Biochemist: The target is bis(5'-nucleosyl)-tetraphosphatase [asymmetrical]: MDKSCGVVLFNSGKVLLLRHSSISSRGGGHWDFPKGHIDDGETEIQTALRELVEETGIEQVKVVDGFRDTIIYTFSGGQEQIGKEVVFFLATTKESKVTLSHEHIDYSWLDFDSAFSRLTYDNARQVLRNAIEFYVNV

The starting minibinder is: RIKKFIIYPEDGGGDDYEVYEVETDDYLKAVRSPSGLTLIYYIDDDGNIILLKAARAKRVIIIDN

Computed backbone of the complex, before any changes:
Amino acid sequence: MDKSCGVVLFNSGKVLLLRHSSISSRGGGHWDFPKGHIDDGETEIQTALRELVEETGIEQVKVVDGFRDTIIYTFSGGQEQIGKEVVFFLATTKESKVTLSHEHIDYSWLDFDSAFSRLTYDNARQVLRNAIEFYVNV
Amino acid sequence: RIKKFIIYPEDGGGDDYEVYEVETDDYLKAVRSPSGLTLIYYIDDDGNIILLKAARAKRVIIIDN
């Protein structure tokens, strides 16, 4: 099972999306939340926060207790189907400055309607919907 | 209460350090990932994680009152 953890990060009614650099893409990279692979010995939240800092430079965040959402799918890893799990936490920040890593070519703070349109994958859109729903009720 | 933590950066000289102060009644915690990034945080009264600093450090010292 391949596993990644990430953060739906809100700031003043906007959410942070990153554009992944795509070596195999013809139309450019995909837009998604900050996330990355879990390391042996890390917890899910350690992974999510480490990847957020590494990919964006944002480190002053508040992780909202009680939100944990997952995406599960399969992909081809050579001769086999490989299961993939991505766990998302919800956080807020007052920082807006982003310093991208080499793996990303763009970023945007988007209002929620624009973020729904910008996200590449439907399962990520569902995570955003769940996060907004949770955030409104806190 | 004012609490402190001291970061000795990974790429610093043997005496290089940075001192941080934070006002909280909660205990400060530090956790180091296998990749070498240390997260310094506390958990507030509502259960939220308040991340204070992420640093590549050869040593972190927490001074709780």
């Amino acid at each position: 099972m391949d596993k990644s953890c990430g953060v739906v990060l809100f700031n003043s009614g906007k959410v942070l999306l990153l554009r992944h650099s795509s070596i195999s893409s013809r139309g450019g990279g995909h837009w998604d939340f900050p996330k990355g692979h879990i390391d042996d010995g890390e917890t899910e939240i350690q992974t999510a926060l480490r990847e957020l800092v590494e990919e964006t430079g944002i480190e002053q965040v508040k992780v909202v207790d009680g939100f944990r959402d997952t995406i599960i799918y399969t992909f081809s890893g050579g001769q086999e189907q490989i299961g993939k799990e991505v766990v998302f936490f919800l956080a807020t920040t007052k920082e807006s400055k982003v310093t991208l890593s080499h793996e990303h070519i763009d970023y945007s703070w988007l209002d929620f309607d624009s973020a729904f349109s910008r996200l590449t994958y439907d399962n990520a859109r569902q995570v955003l919907r769940n996060a907004i729903e949770f955030y409104v009720n806190v | 209460r004012i609490k402190k933590f001291i970061i000795y950066p990974e790429d610093g000289g043997g005496d290089d350090y940075e001192v941080y102060e934070v006002e909280t009644d909660d205990y400060l915690k530090a956790v180091r990932s296998p990749s070498g990034l240390t997260l310094i945080y506390y958990i507030d009264d509502d259960g939220n994680i308040i991340l204070l600093k992420a640093a590549r450090a050869k040593r972190v010292i927490i001074i709780d009152n």

Structural biologist: All structures and outcomes here are computed predictions, untested by experiment.

Biochemist: The first round changes binder isoleucine 49 to valine. Ile49 touches target Val63 and pairs with its backbone. True or false: binding weakens.

Structural biologist: False; predicted binding improves, and this becomes the template. Val49 keeps both interactions, while binder Ser35 gains a hydrogen bond to target Glu54 and other packing shifts. The smaller side chain may let the binder settle differently.

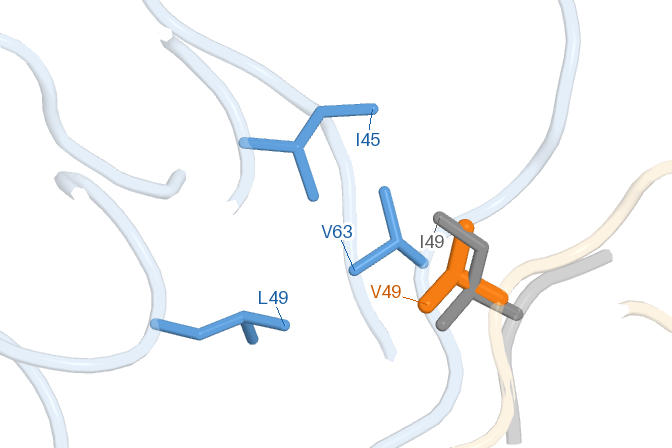
Isoleucine 49 to valine near target Ile45, Leu49 and Val63, with the old side chain gray, the new orange and target residues blue. Here and below, any dashes link polar atoms that lie close in one sampled model; the discussion ignores those that don't recur across predictions.

Biochemist: Should I order leucine 39 to arginine, lysine 53 to arginine and alanine 54 to leucine together? The originals contact target Gln46, Glu59 and Val53, respectively.

Structural biologist: No; predicted binding drops sharply, leaving no reliable pose. Added bulk may crowd the target helix, but no single edit can be blamed.

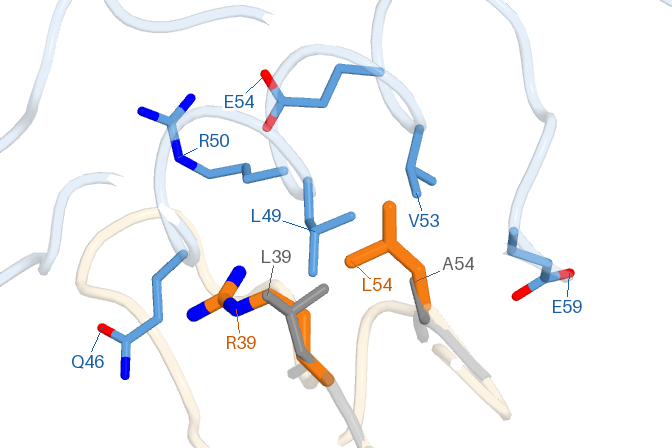
Leucine 39 to arginine and alanine 54 to leucine, overlaid on the template pose near target Gln46, Leu49 and Val53.

Biochemist: Binder Leu37 rests against target Arg50 and Val53. What does leucine 37 to lysine do to affinity?

Structural biologist: It lowers predicted affinity greatly, and the binder's placement becomes uncertain. Lysine probably sacrifices hydrophobic packing while bringing positive charge beside Arg50.

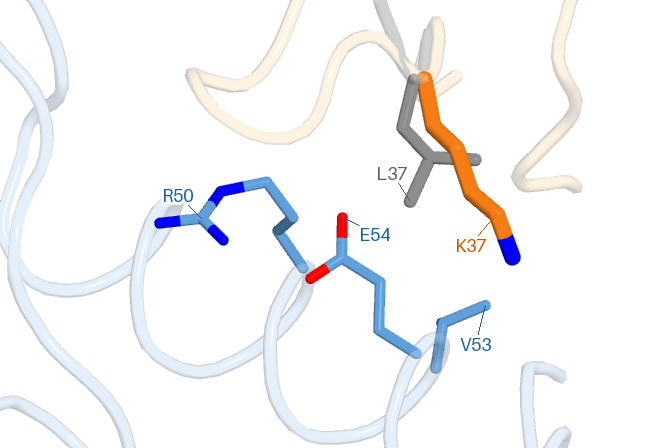
Leucine 37 to lysine, overlaid on the template pose near target Arg50, Val53 and Glu54.

Biochemist: Binder Lys29 has no lasting target contact. True or false: lysine 29 to glutamate weakens binding.

Structural biologist: True; on this template, predicted binding is far weaker, with no dependable pose. The contacts don't explain why.

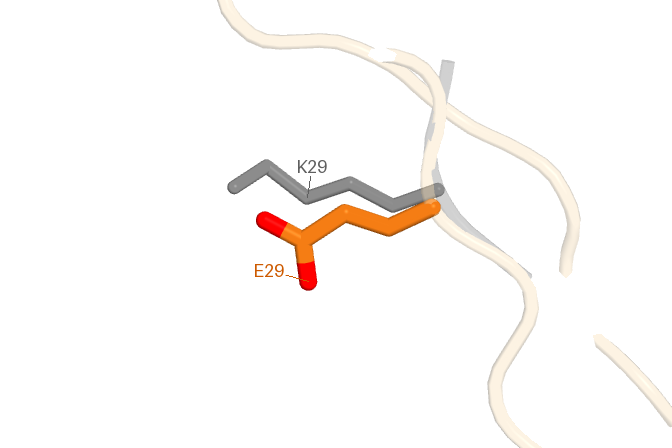
Lysine 29 to glutamate, with no target residue close enough to show.

Biochemist: Would valine 31 to asparagine, leucine 39 to serine and alanine 54 to lysine bind better or worse? Val31 grazes target Gln46, Leu39 leans on it, and Ala54 meets target Val53 and Glu59.

Structural biologist: Far worse, the predictions say, with no convincing complex. Three nonpolar side chains turn polar together, plausibly spoiling the face that covers the target helix.

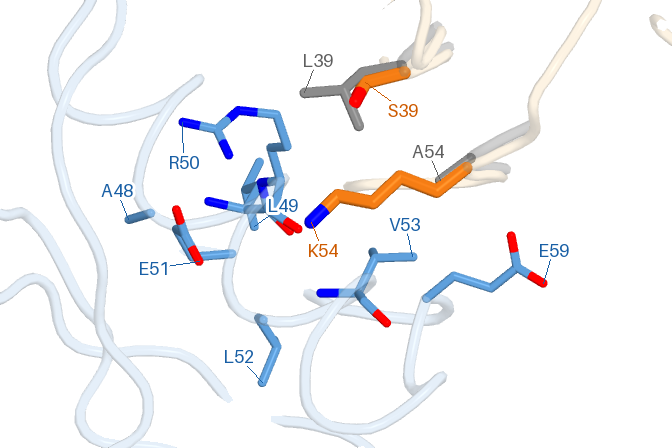
Alanine 54 to lysine and leucine 39 to serine, overlaid on the template pose near target Leu49, Val53 and Glu59.

Biochemist: Binder Ile50 lies against target Lys62. How does isoleucine 50 to threonine affect affinity?

Structural biologist: Computed affinity falls steeply, and the pose is unreliable. Threonine, smaller and more polar, probably covers the hydrocarbon stem of Lys62 poorly.

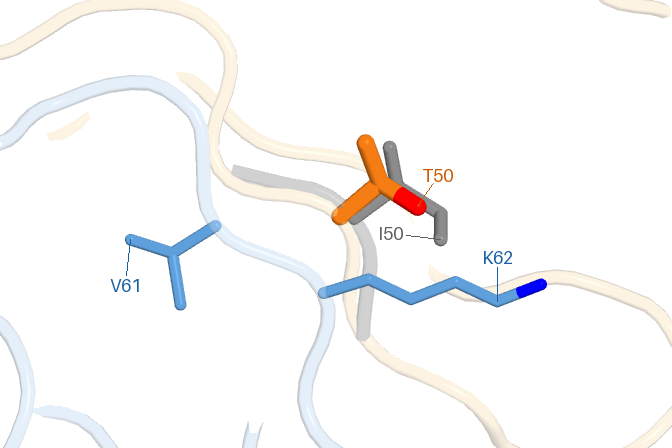
Isoleucine 50 to threonine near target Val61 and Lys62.

Biochemist: Binder Ser33 only brushes target Glu42 and Arg50. True or false: serine 33 to leucine weakens binding.

Structural biologist: False; it is predicted to bind about as well, so the template stays. Leu33 packs against target Gln46 and Arg50, but losses elsewhere, including the hydrogen bond to target Glu54, may offset that.

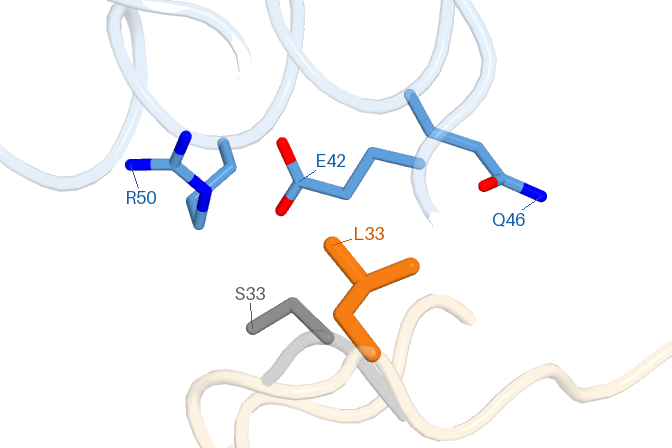
Serine 33 to leucine near target Glu42, Gln46 and Arg50.

Biochemist: Should I order serine 33 to leucine combined with lysine 3 to arginine and valine 49 to isoleucine? Ser33 has those same light contacts, Lys3 has no steady ones, and Val49 pairs with target Val63.

Structural biologist: Yes; predicted binding improves, and all three enter the template. Leu33 again meets target Gln46 and Arg50, Ile49 keeps the pairing, and Arg3 finds no steady partner. The contact changes match those of Leu33 alone, leaving the gain unexplained.

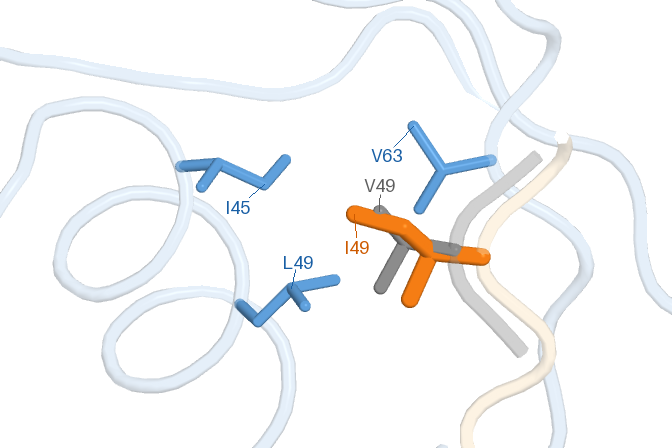
Valine 49 to isoleucine near target Ile45, Leu49 and Val63.

Biochemist: Binder Leu39 now touches target Leu49. What does leucine 39 to valine do?

Structural biologist: It sharply lowers expected affinity, and no clear pose emerges. Valine is still hydrophobic, but may be too short to reach Leu49.

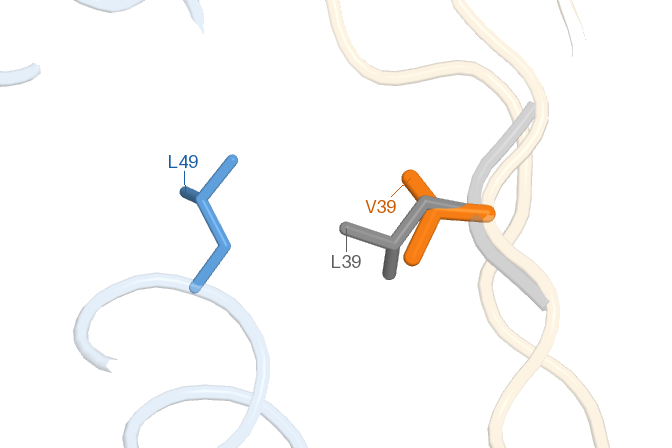
Leucine 39 to valine, overlaid on the template pose near target Leu49.

Biochemist: Binder Lys29 still lacks a steady target contact. True or false: lysine 29 to glutamate weakens this template's binding.

Structural biologist: False; now it is predicted to bind better, and Glu29 joins the template. It makes no steady contact either. The same edit has opposite effects in two backgrounds, perhaps through overall charge or the binder's fold.

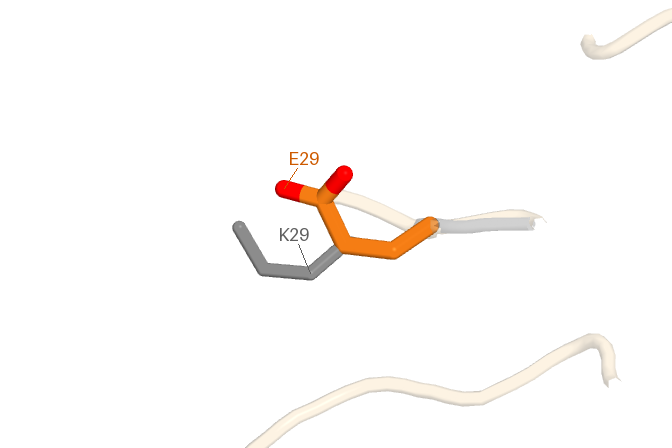
Lysine 29 to glutamate, with no target residue within drawing range.

Biochemist: Better or worse with proline 34 to alanine, isoleucine 50 to methionine and leucine 51 to glutamate? Pro34 touches target Gly41 and Glu42, Ile50 target Lys62, and Leu51 target Leu49, Glu59 and Val61.

Structural biologist: Much worse in the prediction, without a trustworthy pose. Binder Glu51 might repel target Glu59, though the other edits could matter as much.

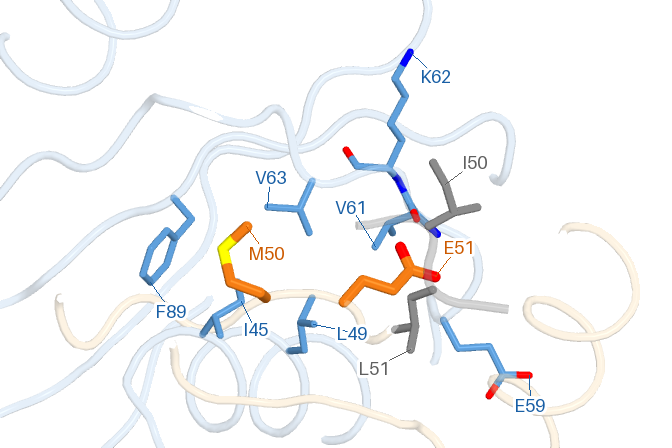
Leucine 51 to glutamate and isoleucine 50 to methionine, overlaid on the template pose near target Leu49, Glu59 and Lys62.

Biochemist: What does isoleucine 50 to lysine do, at that contact with target Lys62?

Structural biologist: It lowers predicted affinity. Binder Lys50 still lies along Lys62, so its long chain may preserve some packing while the like charges repel.

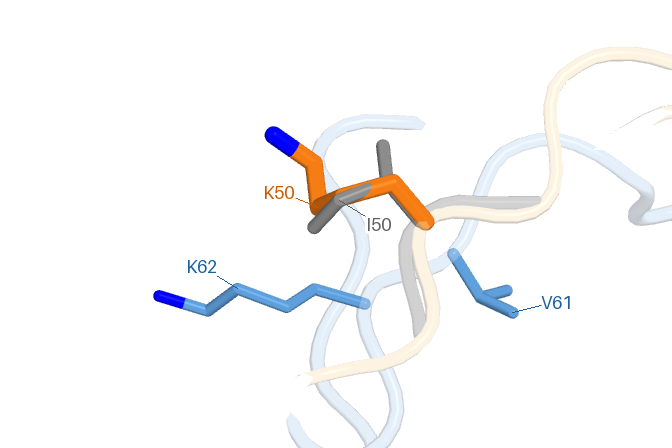
Isoleucine 50 to lysine near target Val61 and Lys62.

Biochemist: Take proline 34 to asparagine, asparagine 48 to aspartate and leucine 51 to glutamine. Pro34 meets the target's Gly41 loop, Asn48 its Lys62 and Asp65, and Leu51 pairs with its Val61. True or false: binding weakens.

Structural biologist: True, as modelled. Yet Asp48 gains a salt bridge to target Lys62, and Asn34 and Gln51 hydrogen-bond to the target backbone at Asp40 and Glu59, respectively. These polar contacts may not repay the lost packing and the cost of shedding water.

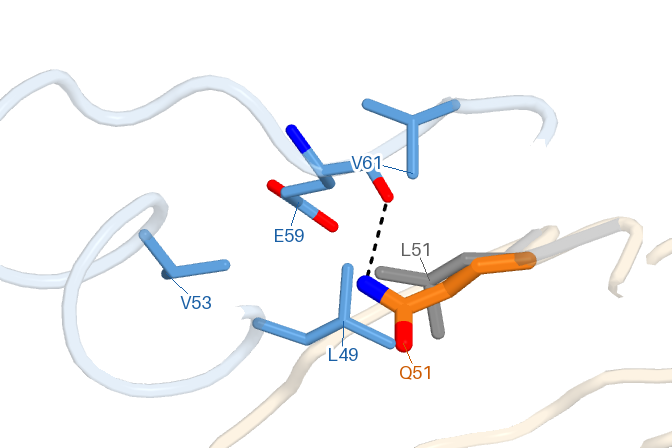
Leucine 51 to glutamine near target Leu49, Glu59 and Val61.

Biochemist: Should I order leucine 33 to glutamate with aspartate 46 to serine and glycine 47 to alanine? Leu33 covers target Gln46 and Arg50; the other two skim target Asp65.

Structural biologist: No; expected binding is far worse, and the pose is uncertain. Losing the leucine's packing or the glycine's flexibility could contribute, but this round cannot separate them.

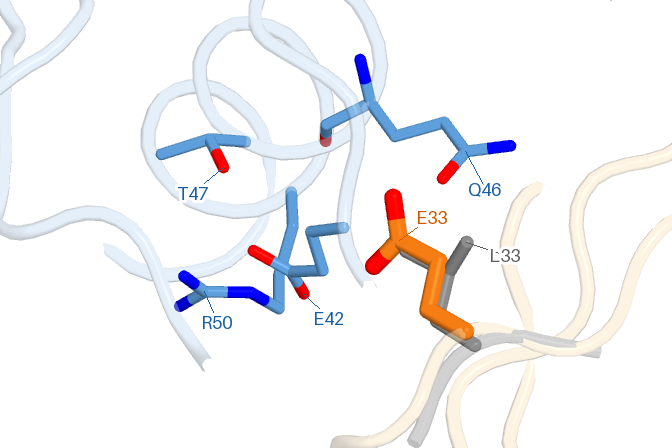
Leucine 33 to glutamate, overlaid on the template pose near target Glu42, Gln46 and Arg50.

Biochemist: Binder Asn48 touches target Lys62 and hydrogen-bonds to the target backbone at Asp65. What does asparagine 48 to glutamate do?

Structural biologist: It greatly lowers computed affinity. Glu48 keeps those interactions, adding a salt bridge to Lys62 and packing against target Val64 and Asp65, so the contacts don't account for the loss.

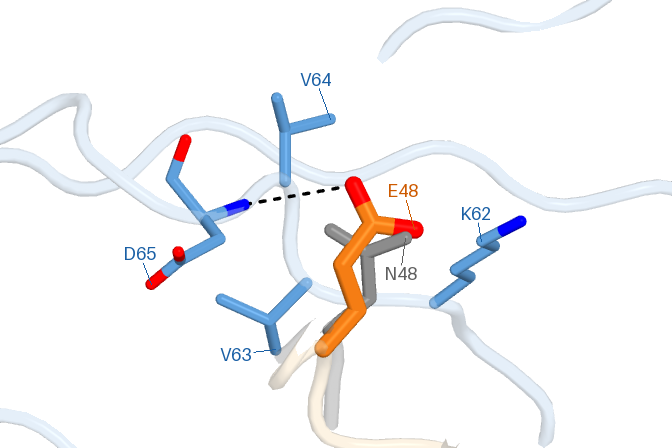
Asparagine 48 to glutamate near target Lys62, Val64 and Asp65.

Biochemist: Binder Leu52 hardly reaches target Glu59 and Gln60. True or false: leucine 52 to valine weakens binding.

Structural biologist: False; predicted binding holds steady, and the template is unchanged. Val52 is just as peripheral, which probably explains the tolerance.

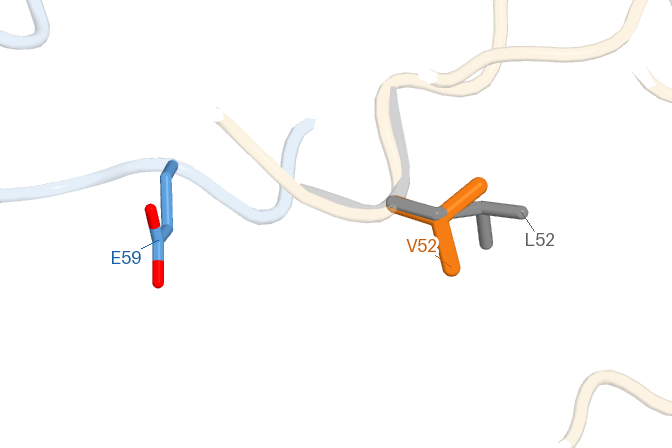
Leucine 52 to valine near target Glu59.

Biochemist: Is binding better or worse with isoleucine 49 to lysine, where the binder pairs with target Val63?

Structural biologist: Worse; modelled binding drops. Lys49 keeps the pairing and also touches target Ile45, but its charge probably suits those hydrophobic neighbours poorly.

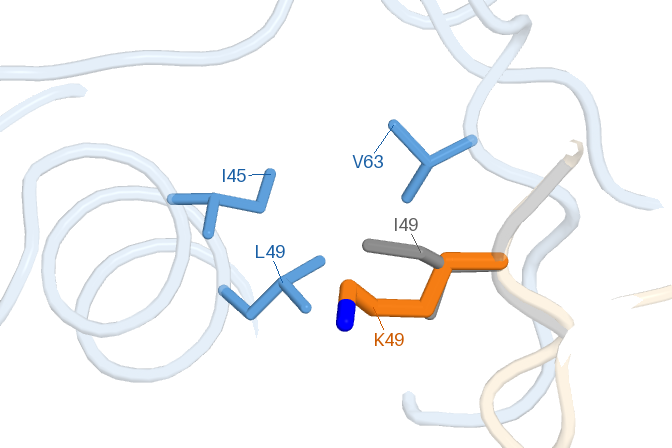
Isoleucine 49 to lysine near target Ile45, Leu49 and Val63.

Biochemist: Binder Leu51 sits among target Leu49, Glu59 and Val61. What does leucine 51 to histidine do to affinity?

Structural biologist: Nothing meaningful is predicted, so leucine stays. His51 retains packing with target Leu49 and backbone pairing with Val61, and a new hydrogen bond to the Glu59 backbone may compensate for the packing it loses.

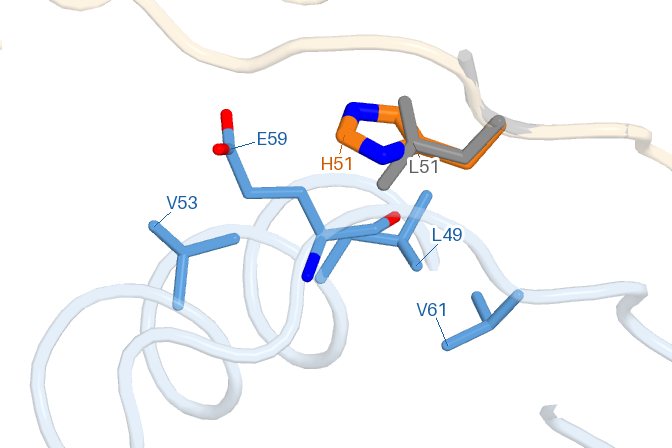
Leucine 51 to histidine near target Leu49, Glu59 and Val61.

Biochemist: Which design ranks best overall?

Structural biologist: The template from round ten: RIRKFIIYPEDGGGDDYEVYEVETDDYLEAVRLPSGLTLIYYIDDDGNIILLKAARAKRVIIIDN

It carries lysine 3 to arginine, lysine 29 to glutamate and serine 33 to leucine. It is predicted to bind far better than the start, with a confidently modelled interface.

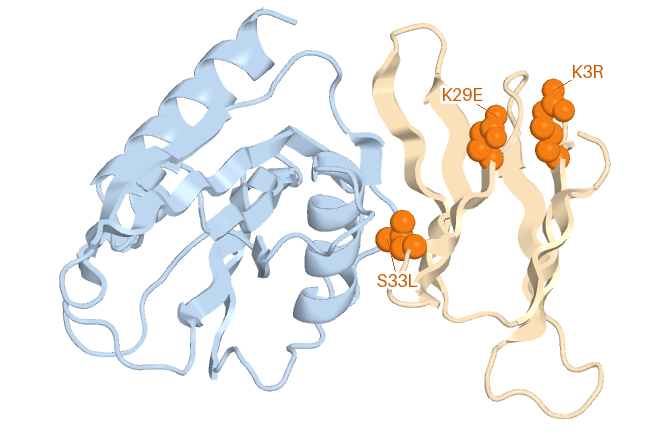
The final complex, with the target pale blue, the binder pale orange and side chains that differ from the start as orange spheres.

Biochemist: So what does this target want from a binder?

Structural biologist: The predictions favor a binder strand whose backbone pairs with target Val61 and Val63. Along that strand they prefer asparagine at 48, isoleucine or valine at 49, isoleucine at 50, and leucine or histidine at 51, while 52 accepts leucine or valine.

Against the target helix they favor nonpolar side chains, especially binder Leu37 and Leu39, accompanied by Leu33 and small Ala54. The best design also keeps Pro34 against a target loop, and salt bridges from its Lys53 and Arg56 to target Glu59 and Glu54, though no round isolates their worth.

They disfavor lysine at binder positions 37, 49 and 50, smaller side chains at 39 and 50, and glutamate at 48. Extra polar contacts don't guarantee better predicted binding, and an edit outside the interface, as at 29, needs judging afresh in each template.